# An antibody Fv against a Rhodoplanes SecDF head subdomain

The starting design is an antibody Fv that lies across the strands of a SecDF P1 head subdomain domain-containing protein from Rhodoplanes, with VH and VL reaching helices on either side. Every structure and effect described here comes from prediction, and no binding has been measured.

Target: MRLVVLLAAGTSAAVAEPIWLEVSQAIYGTDQRSGQAVVNFILTTAGREVFARFTAENVGRRIDIRVDGRTMLRPVVREAVNGGVGQIPVATVDEGRVLARRLGAEGARLEVEAAE

Starting design: VH: EVQLQESGPSLVKPSQTLSLTCSVTGDSVTRGSWSWIRKFPGNKLEYMGYILSDGNTDYHPSLKSRISITRDTSKNQYYLQLNSVTTEDTATYYCASFSGEVWGAGTTVTVSS VL: DIVLTQSPATLSVTPGDSVSLSCRASQSVDRNLHWYQQKSHESPRLLIKYASTRLSGIPSRFSGSGSGTDFTLSINSVETEDFGMYFCQQDYDSPLTFGGGTKLEIK

Predicted starting complex, target first:
């Protein structure tokens, strides 16, 4: 009996559901300590609580930060983020301003997910 | 709900340091992001600067050499310090959430000899 | 610094009139333009963020439009409680700046 089991490689079989973060505003700027050009995102009170829980559960782990489904960075969580402010590094002023405008716009999807 | 209240002197002499306190209730001062804004005689508003919850600050360039915004977690307060004041610093000073959704009542400071 | 120029400086109207307040930026601020109201003896109140997004609790007679350099706050059928100062503010670039304001007053 030659039984060939076709293994379907499910690319999404282990897909975790991304967690949405509600954005209050986003500001293009410079990180004071490093001089890096960044977009600062500031979460609503609800988004802040979600992000605090997510980061507390993922200390020491790499996470994905996505805007409109597109991965922007994969940081390691060094400690819980309780204040609902995060930074996305950008290469150019134009990229930073476009990203800040998008994050402040209605319907933008700022999402986080454990990257393991 | 978040509430903000300014406190400090109403009269400061030229060349002195203006020090104002914003008392925060209904939120942690280190979990929020906060601003200082002033209104001059004649209804002109100036955005003096802010501190984000991660400690990052930004100041108006004309004030950068003499302004400081700081916070104290144990008192749940944040502060404005403005050195070397002149009569042109006479204004009503507001603390506000960075979002602009919550404001203190404002405190009027006169710089006069 | 990005200069925001508001016009007119003063707008005298009768309750029930509809009005438009202008804010013009010295360079593009994209949609990073916000509108505040400040009534006599009160603190500023955020009405509109990101050019057109009305905050919760703000009456629907207030609306905002524009992008780039030209922005408008519209008040459809002004009510007596609407008289006061109106300011635009940008957070596109540092320093954050306010416009000079428009005073809405009763005719």

Numbering is sequential along each chain. Binder residues are labelled VH or VL, and unlabelled residues belong to the target.

At the centre, VH Phe98 rests on Gln25, Ile27 and Ile42. On one flank, VH Asp27 and VH Arg31 form salt bridges with Arg48 and Glu49. On the other, VL Asp93 and VL Asp30 pair with Arg97 and Arg101. Each mutant is compared with the template, the best design so far, which is initially this one.

## VH Arg56

With arginine in place of VH Asn56, the complex is predicted to form much less readily. The asparagine in CDR-H2 hydrogen-bonds to the backbone of Gln32. The mutant has no reliable pose, perhaps because this template cannot accommodate the longer, charged side chain, and it is dropped.

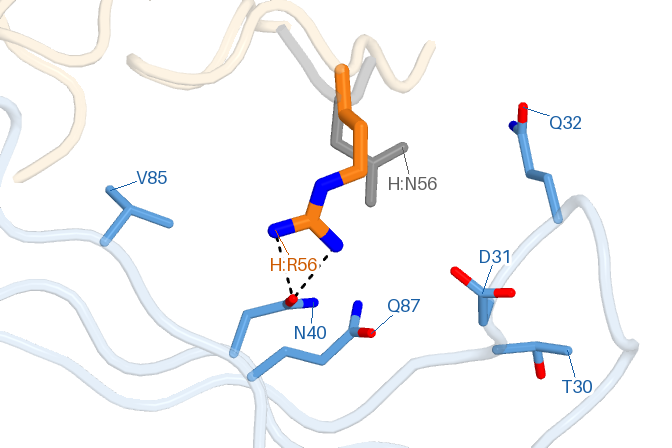
Arginine in place of VH Asn56 near Gln32, Asn40 and Gln87, with the old side chain gray, the new one orange and target residues blue. Each close-up shows one of several predicted models, with close polar atoms joined by dashes; the text follows the consensus of the predictions, so the two can differ.

## VH Pro99 with VL Ala31, Trp50 and Arg92

As a result of proline in place of VH Ser99, alanine in place of VL Arg31, tryptophan in place of VL Tyr50 and arginine in place of VL Tyr92, predicted affinity decreases. The Fv adopts a different pose. VL Trp50 packs against and hydrogen-bonds to Ser24, replacing the tyrosine's contacts with Ala26 and Gly104, while the proline and alanine make no lasting contact. VL Arg92 ends up near Arg48, where repulsion may contribute. The template stays.

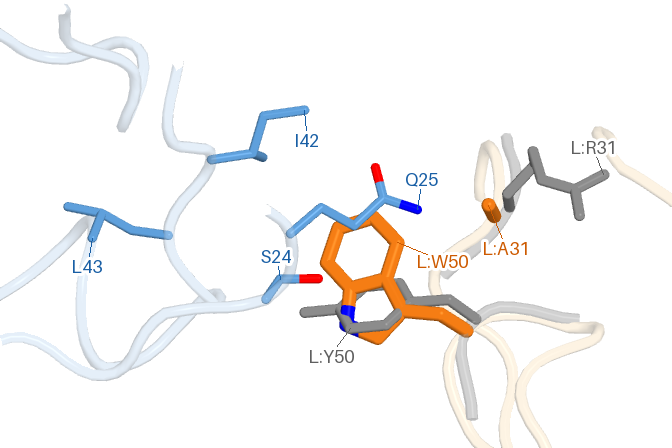
Tryptophan in place of VL Tyr50 and alanine in place of VL Arg31, with Ser24, Gln25 and Ile42 drawn and the old binder overlaid on the new pose.

## VL Leu92

With leucine in place of VL Tyr92, predicted affinity is badly compromised. The tyrosine in CDR-L3 lies against Arg97, whereas the leucine packs on Ala100 and Arg101 and makes a backbone hydrogen bond with Tyr28. VL Leu96 takes over from VL Asp91 against Ile27, and new hydrogen bonds reach Ser24 and Gln25. These reasonable contacts do not explain the loss. The mutation is set aside.

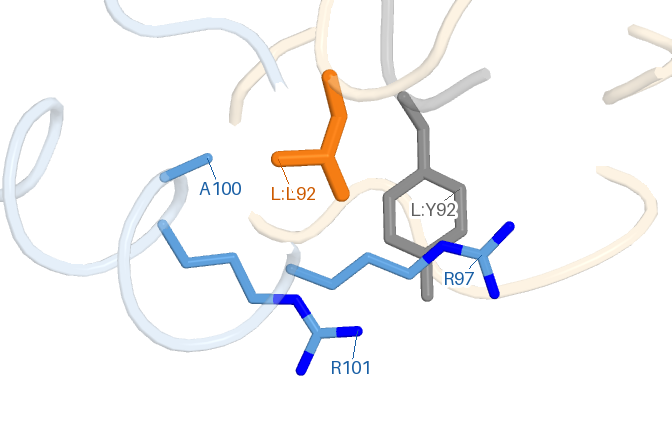
Leucine in place of VL Tyr92 beside Arg97, Ala100 and Arg101.

## VL Glu93

All told, the mutant with glutamate in place of VL Asp93 is expected to bind far more weakly. The longer acid keeps the Arg97 salt bridge and adds packing on Tyr28. Elsewhere, VL Tyr50 and VL Asp91 give up packing on Gly104 and Ile27 and gain hydrogen bonds to Ser24 and Gln25. Nothing here clearly accounts for so large a drop. The template keeps aspartate.

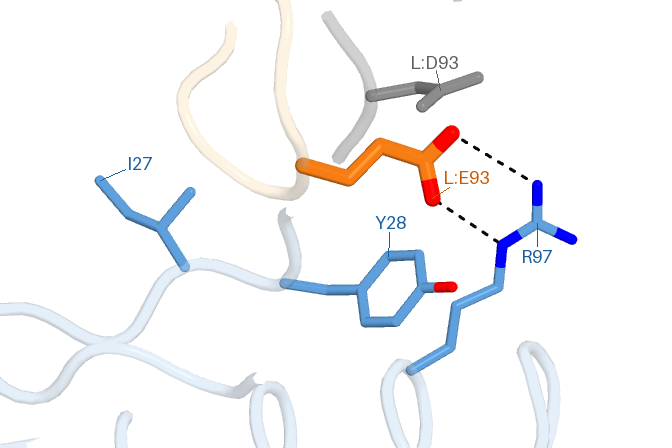
Glutamate in place of VL Asp93 with Ile27, Tyr28 and Arg97.

## VL Arg92

The computed binding call for arginine in place of VL Tyr92 is a large loss. No dependable pose emerges, and the template stands. Exchanging the ring that packs on Arg97 for another positive charge plausibly brings repulsion as well as poorer packing.

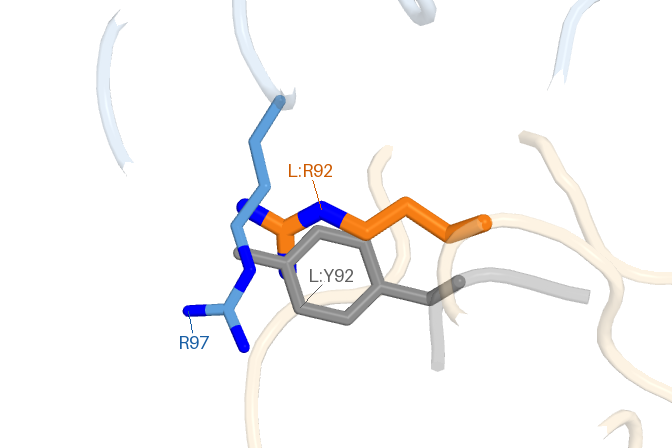
Arginine in place of VL Tyr92 next to Arg97.

## VH Asn27, Leu31 and Ile98 with VL Ser93

Upon putting asparagine in place of VH Asp27, leucine in place of VH Arg31, isoleucine in place of VH Phe98 and serine in place of VL Asp93, the modelled complex forms far less readily. The mutations remove the charges that pair with Arg48, Glu49 and Arg97 and reshape the central contact. Weakening both flanks could explain why no firm pose is found, though the effects cannot be separated. None is kept.

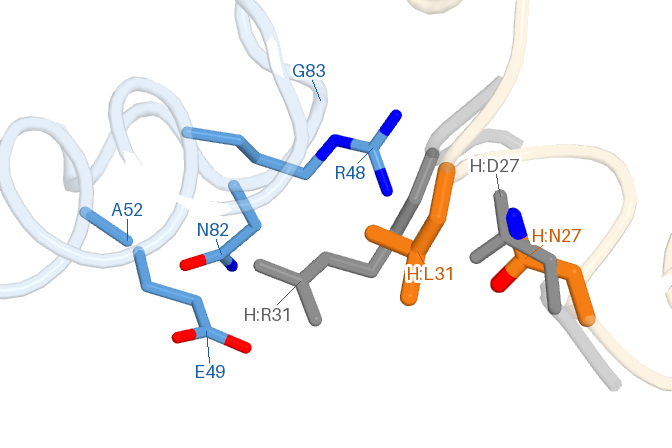
Leucine in place of VH Arg31 and asparagine in place of VH Asp27 near Arg48, Glu49 and Asn82.

## VH Tyr27, Phe50 and Arg101 with VL Ser31

With tyrosine in place of VH Asp27, phenylalanine in place of VH Tyr50, arginine in place of VH Glu101 and serine in place of VL Arg31, predicted affinity decreases sharply. Of the original residues, only VH Asp27 has a substantial contact, its salt bridge with Arg48. That makes it a suspect, but the pose is uncertain and the others may act indirectly. The template is unchanged.

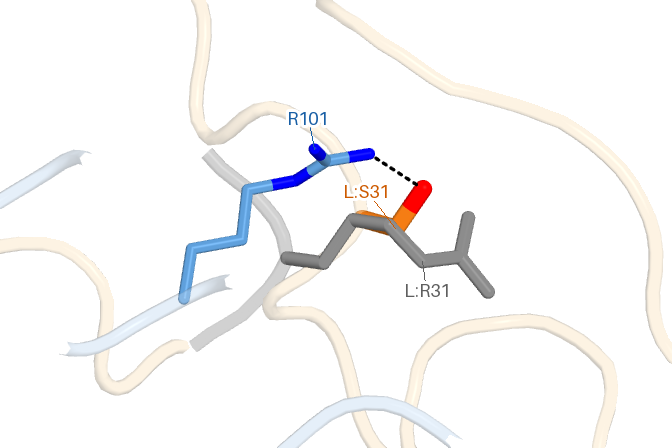
Serine in place of VL Arg31 near the target's Arg101.

## VH Gly31

Expected affinity with glycine in place of VH Arg31 is severely compromised. This CDR-H1 arginine pairs with Glu49, hydrogen-bonds to the backbone of Asn82, and packs on Asn82 and Arg48 despite the latter's like charge. Glycine offers no side chain and may loosen the loop, which would explain the lack of a settled pose. The arginine stays.

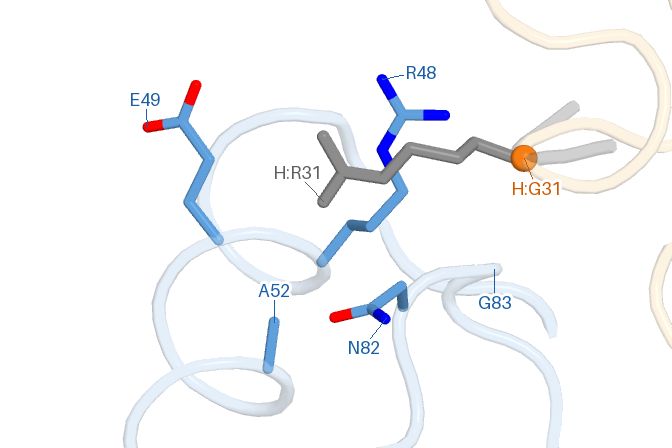
Glycine in place of VH Arg31 with Arg48, Glu49 and Asn82.

## VH Ser98

Overall, the mutant with serine in place of VH Phe98 is predicted to bind much more weakly. It cannot be placed with confidence and is discarded. A small polar side chain in CDR-H3 probably leaves Ile27 and Ile42 without the hydrophobic cover that the ring provides.

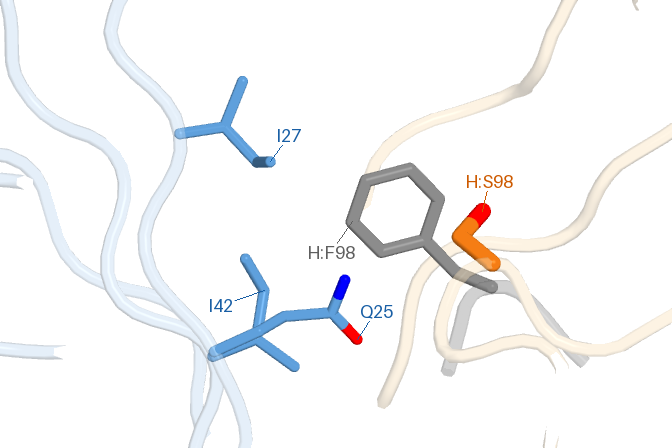
Serine in place of VH Phe98 by Gln25, Ile27 and Ile42, with the mutant overlaid on the template's pose.

## VH Pro32, Glu33 and Glu56 with VL Gly30

For proline in place of VH Gly32, glutamate in place of both VH Ser33 and VH Asn56, and glycine in place of VL Asp30, the predicted call is a heavy loss. The side chains that bond to Gln32 and Arg101 are replaced, and proline may distort CDR-H1 where it grazes Arg48. With no trustworthy pose, the cause stays open and the template remains.

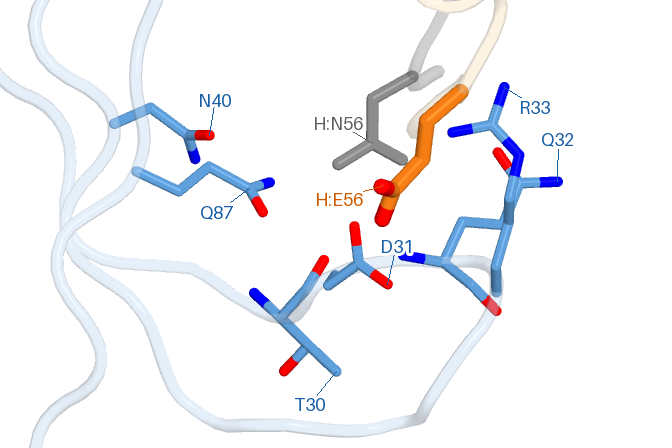
Glutamate in place of VH Asn56 near Asp31, Gln32 and Arg33, with the mutant overlaid on the template's pose.

## VH Tyr98

With tyrosine in place of VH Phe98, the complex is expected to form much less readily. One added hydroxyl leaves the Fv without a convincing pose. The patch at Ile27 and Ile42 may lack room for that group, or a partner to repay its burial. Phenylalanine is retained.

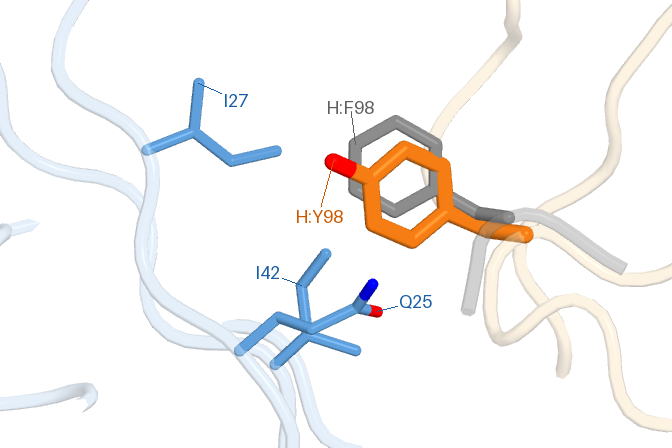
Tyrosine in place of VH Phe98 with Gln25, Ile27 and Ile42.

## VH Arg53, Tyr56 and Thr98 with VL Gln31

As a result of arginine in place of VH Ser53, tyrosine in place of VH Asn56, threonine in place of VH Phe98 and glutamine in place of VL Arg31, modelled affinity falls steeply. The serine fits closely against Gly83 and bonds to its backbone, so arginine may crowd that loop. Threonine also offers the central isoleucines less nonpolar surface. No reliable pose is available to test either idea, and the set is dropped.

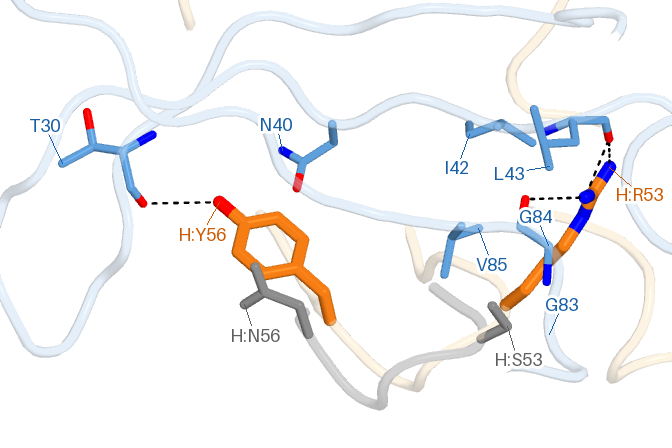
Arginine in place of VH Ser53 and tyrosine in place of VH Asn56 near Asn40, Gly83 and Val85.

## VL Tyr31

Predicted affinity with tyrosine in place of VL Arg31 is greatly compromised. The original CDR-L1 residue only brushes the target's Arg101, yet the mutant has no well-defined pose. The contacts do not explain this, and the template holds.

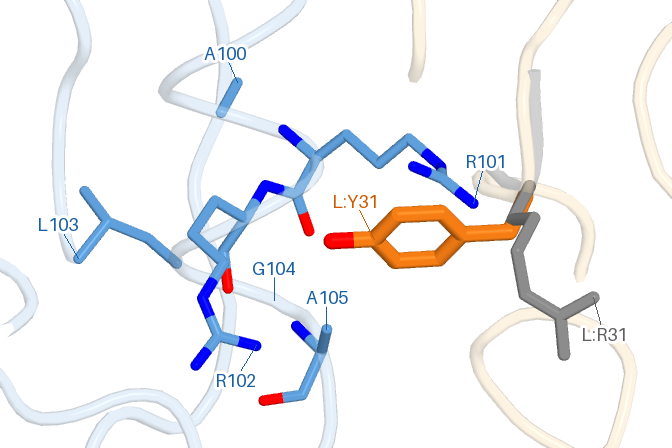
Tyrosine in place of VL Arg31 near the target's Ala100, Arg101 and Gly104, with the mutant overlaid on the template's pose.

## VH Arg56 and Leu98 with VL Lys32 and Leu92

All told, the mutant with arginine in place of VH Asn56, leucine in place of VH Phe98, lysine in place of VL Asn32 and leucine in place of VL Tyr92 is predicted to bind far more strongly. It becomes the template.

VH Leu98 keeps the hydrophobic packing on Ile27 and Ile42 and makes a backbone hydrogen bond to Gln25. VH Arg56 trades the Gln32 bond for one to Asn40 and packs on Gln87 and the like-charged Arg33. VL Lys32 reaches the backbone of Ala26, which the asparagine only skims. VL Leu92 again leaves Arg97 for Ala100 and Arg101, with a backbone bond to Tyr28.

Around them, VH Leu52 gains Ile42, VL Gln27 bonds to Arg97 and VL Ser28 to Arg101. The VL Asp30 salt bridge is lost, as is packing by VL Tyr50 and VL Asp91.

VH Arg56 and VL Leu92 each do poorly alone, so their effects depend on context. A smaller central side chain may let the Fv settle closer to the strands, but no single mutation can be credited.

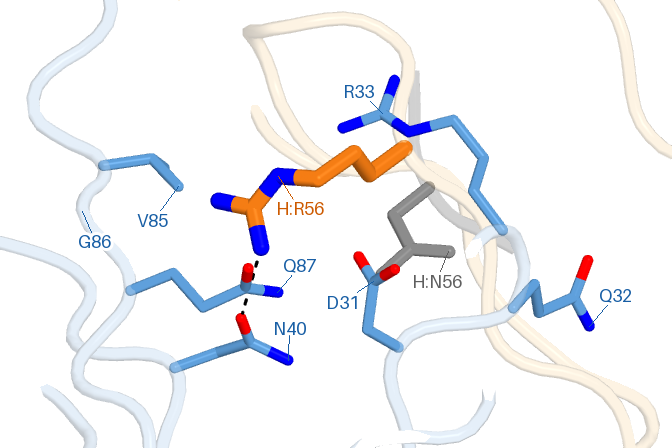
Arginine in place of VH Asn56 with Gln32, Arg33, Asn40 and Gln87.

## VH Tyr58 and Asp99 with VL Ala32 and Asp94

The computed call for tyrosine in place of VH Asp58, aspartate in place of VH Ser99, alanine in place of VL Lys32 and aspartate in place of VL Ser94 is a large loss. Alanine cannot make the lysine's bond to Ala26. The other positions lie along the same strand, with VL Ser94 bonded to Tyr28 backbone to backbone, and added bulk or charge may disturb that fit. The pose is unresolved, and none is carried forward.

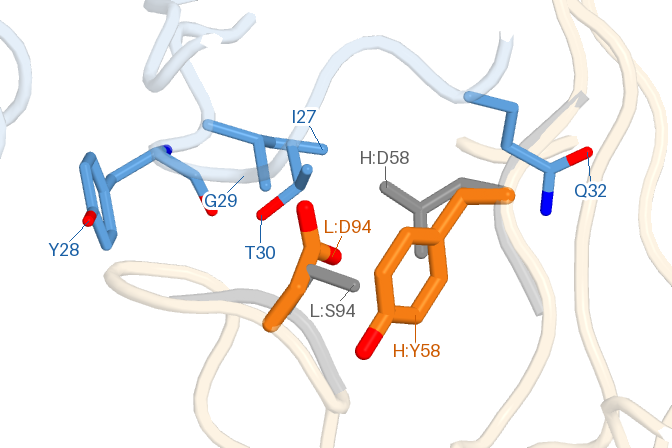
Aspartate in place of VL Ser94 and tyrosine in place of VH Asp58 near Tyr28, Gly29 and Thr30, with the mutant overlaid on the template's pose.

## VH Val54 and Glu56 with VL Asp32 and Tyr92

Upon putting valine in place of VH Asp54, glutamate in place of VH Arg56, aspartate in place of VL Lys32 and tyrosine in place of VL Leu92, the predicted complex forms far less readily. Two hydrogen-bond donors, facing Asn40 and Ala26, become acids that cannot readily donate. A ring also returns where leucine fits against the helix, and the light contact with Val85 is altered. Any of these could underlie the uncertain pose. The template stays.

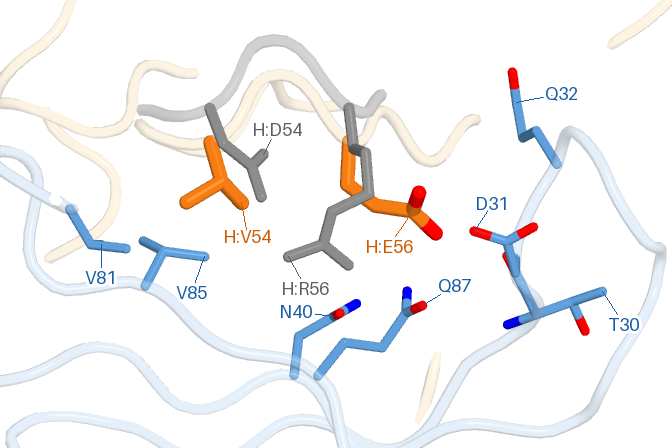
Glutamate in place of VH Arg56 and valine in place of VH Asp54 near Asn40, Val85 and Gln87, with the mutant overlaid on the template's pose.

## VL Glu93

As a result of glutamate in place of VL Asp93, predicted affinity increases. The salt bridge with Arg97 persists, while packing shifts from Arg97 to Tyr28. The same contacts accompany a large loss in the starting design, so they cannot be the whole explanation. The neighbouring VL Leu92 may position the loop to suit the longer acid. The mutation is kept.

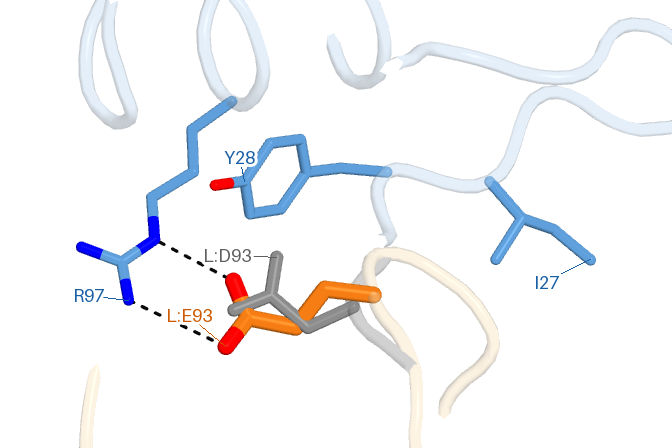
Glutamate in place of VL Asp93 beside Ile27, Tyr28 and Arg97.

## The resulting design

The best design carries VH Arg56 and Leu98 with VL Lys32, Leu92 and Glu93. It is predicted to bind far better than the start, with a confidently modelled interface.

Final design: VH: EVQLQESGPSLVKPSQTLSLTCSVTGDSVTRGSWSWIRKFPGNKLEYMGYILSDGRTDYHPSLKSRISITRDTSKNQYYLQLNSVTTEDTATYYCASLSGEVWGAGTTVTVSS VL: DIVLTQSPATLSVTPGDSVSLSCRASQSVDRKLHWYQQKSHESPRLLIKYASTRLSGIPSRFSGSGSGTDFTLSINSVETEDFGMYFCQQDLESPLTFGGGTKLEIK

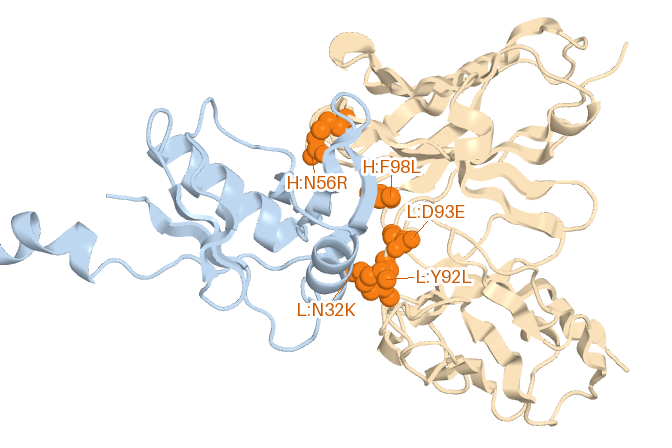
The whole final complex, with the target pale blue, the binder pale orange and side chains that differ from the start as orange spheres.

## What the target wants

At the centre, the predictions favor a hydrophobic side chain at VH 98 over Ile27 and Ile42, with leucine in the best design and VH Leu52 and VL Leu96 alongside. The strand from Ser24 to Tyr28 takes hydrogen bonds, many to its backbone, from partners including VL Tyr50, Lys32, Leu92 and Ser94. In CDR-H2, small VH Ser53 fits against Gly83 and long VH Arg56 reaches Asn40.

On the flanks, the favored design has complementary charges: VH Asp27 for Arg48, VH Arg31 for Glu49 and VL Glu93 for Arg97. VL Leu92 supplies nonpolar packing on Ala100 and Arg101.

The predictions argue against serine or tyrosine at VH 98, glycine at VH 31, arginine at VL 92 and tyrosine at VL 31. They also favor keeping the five mutations together, since VH Arg56, VL Leu92 and VL Glu93 each lower predicted affinity when placed alone in the starting design.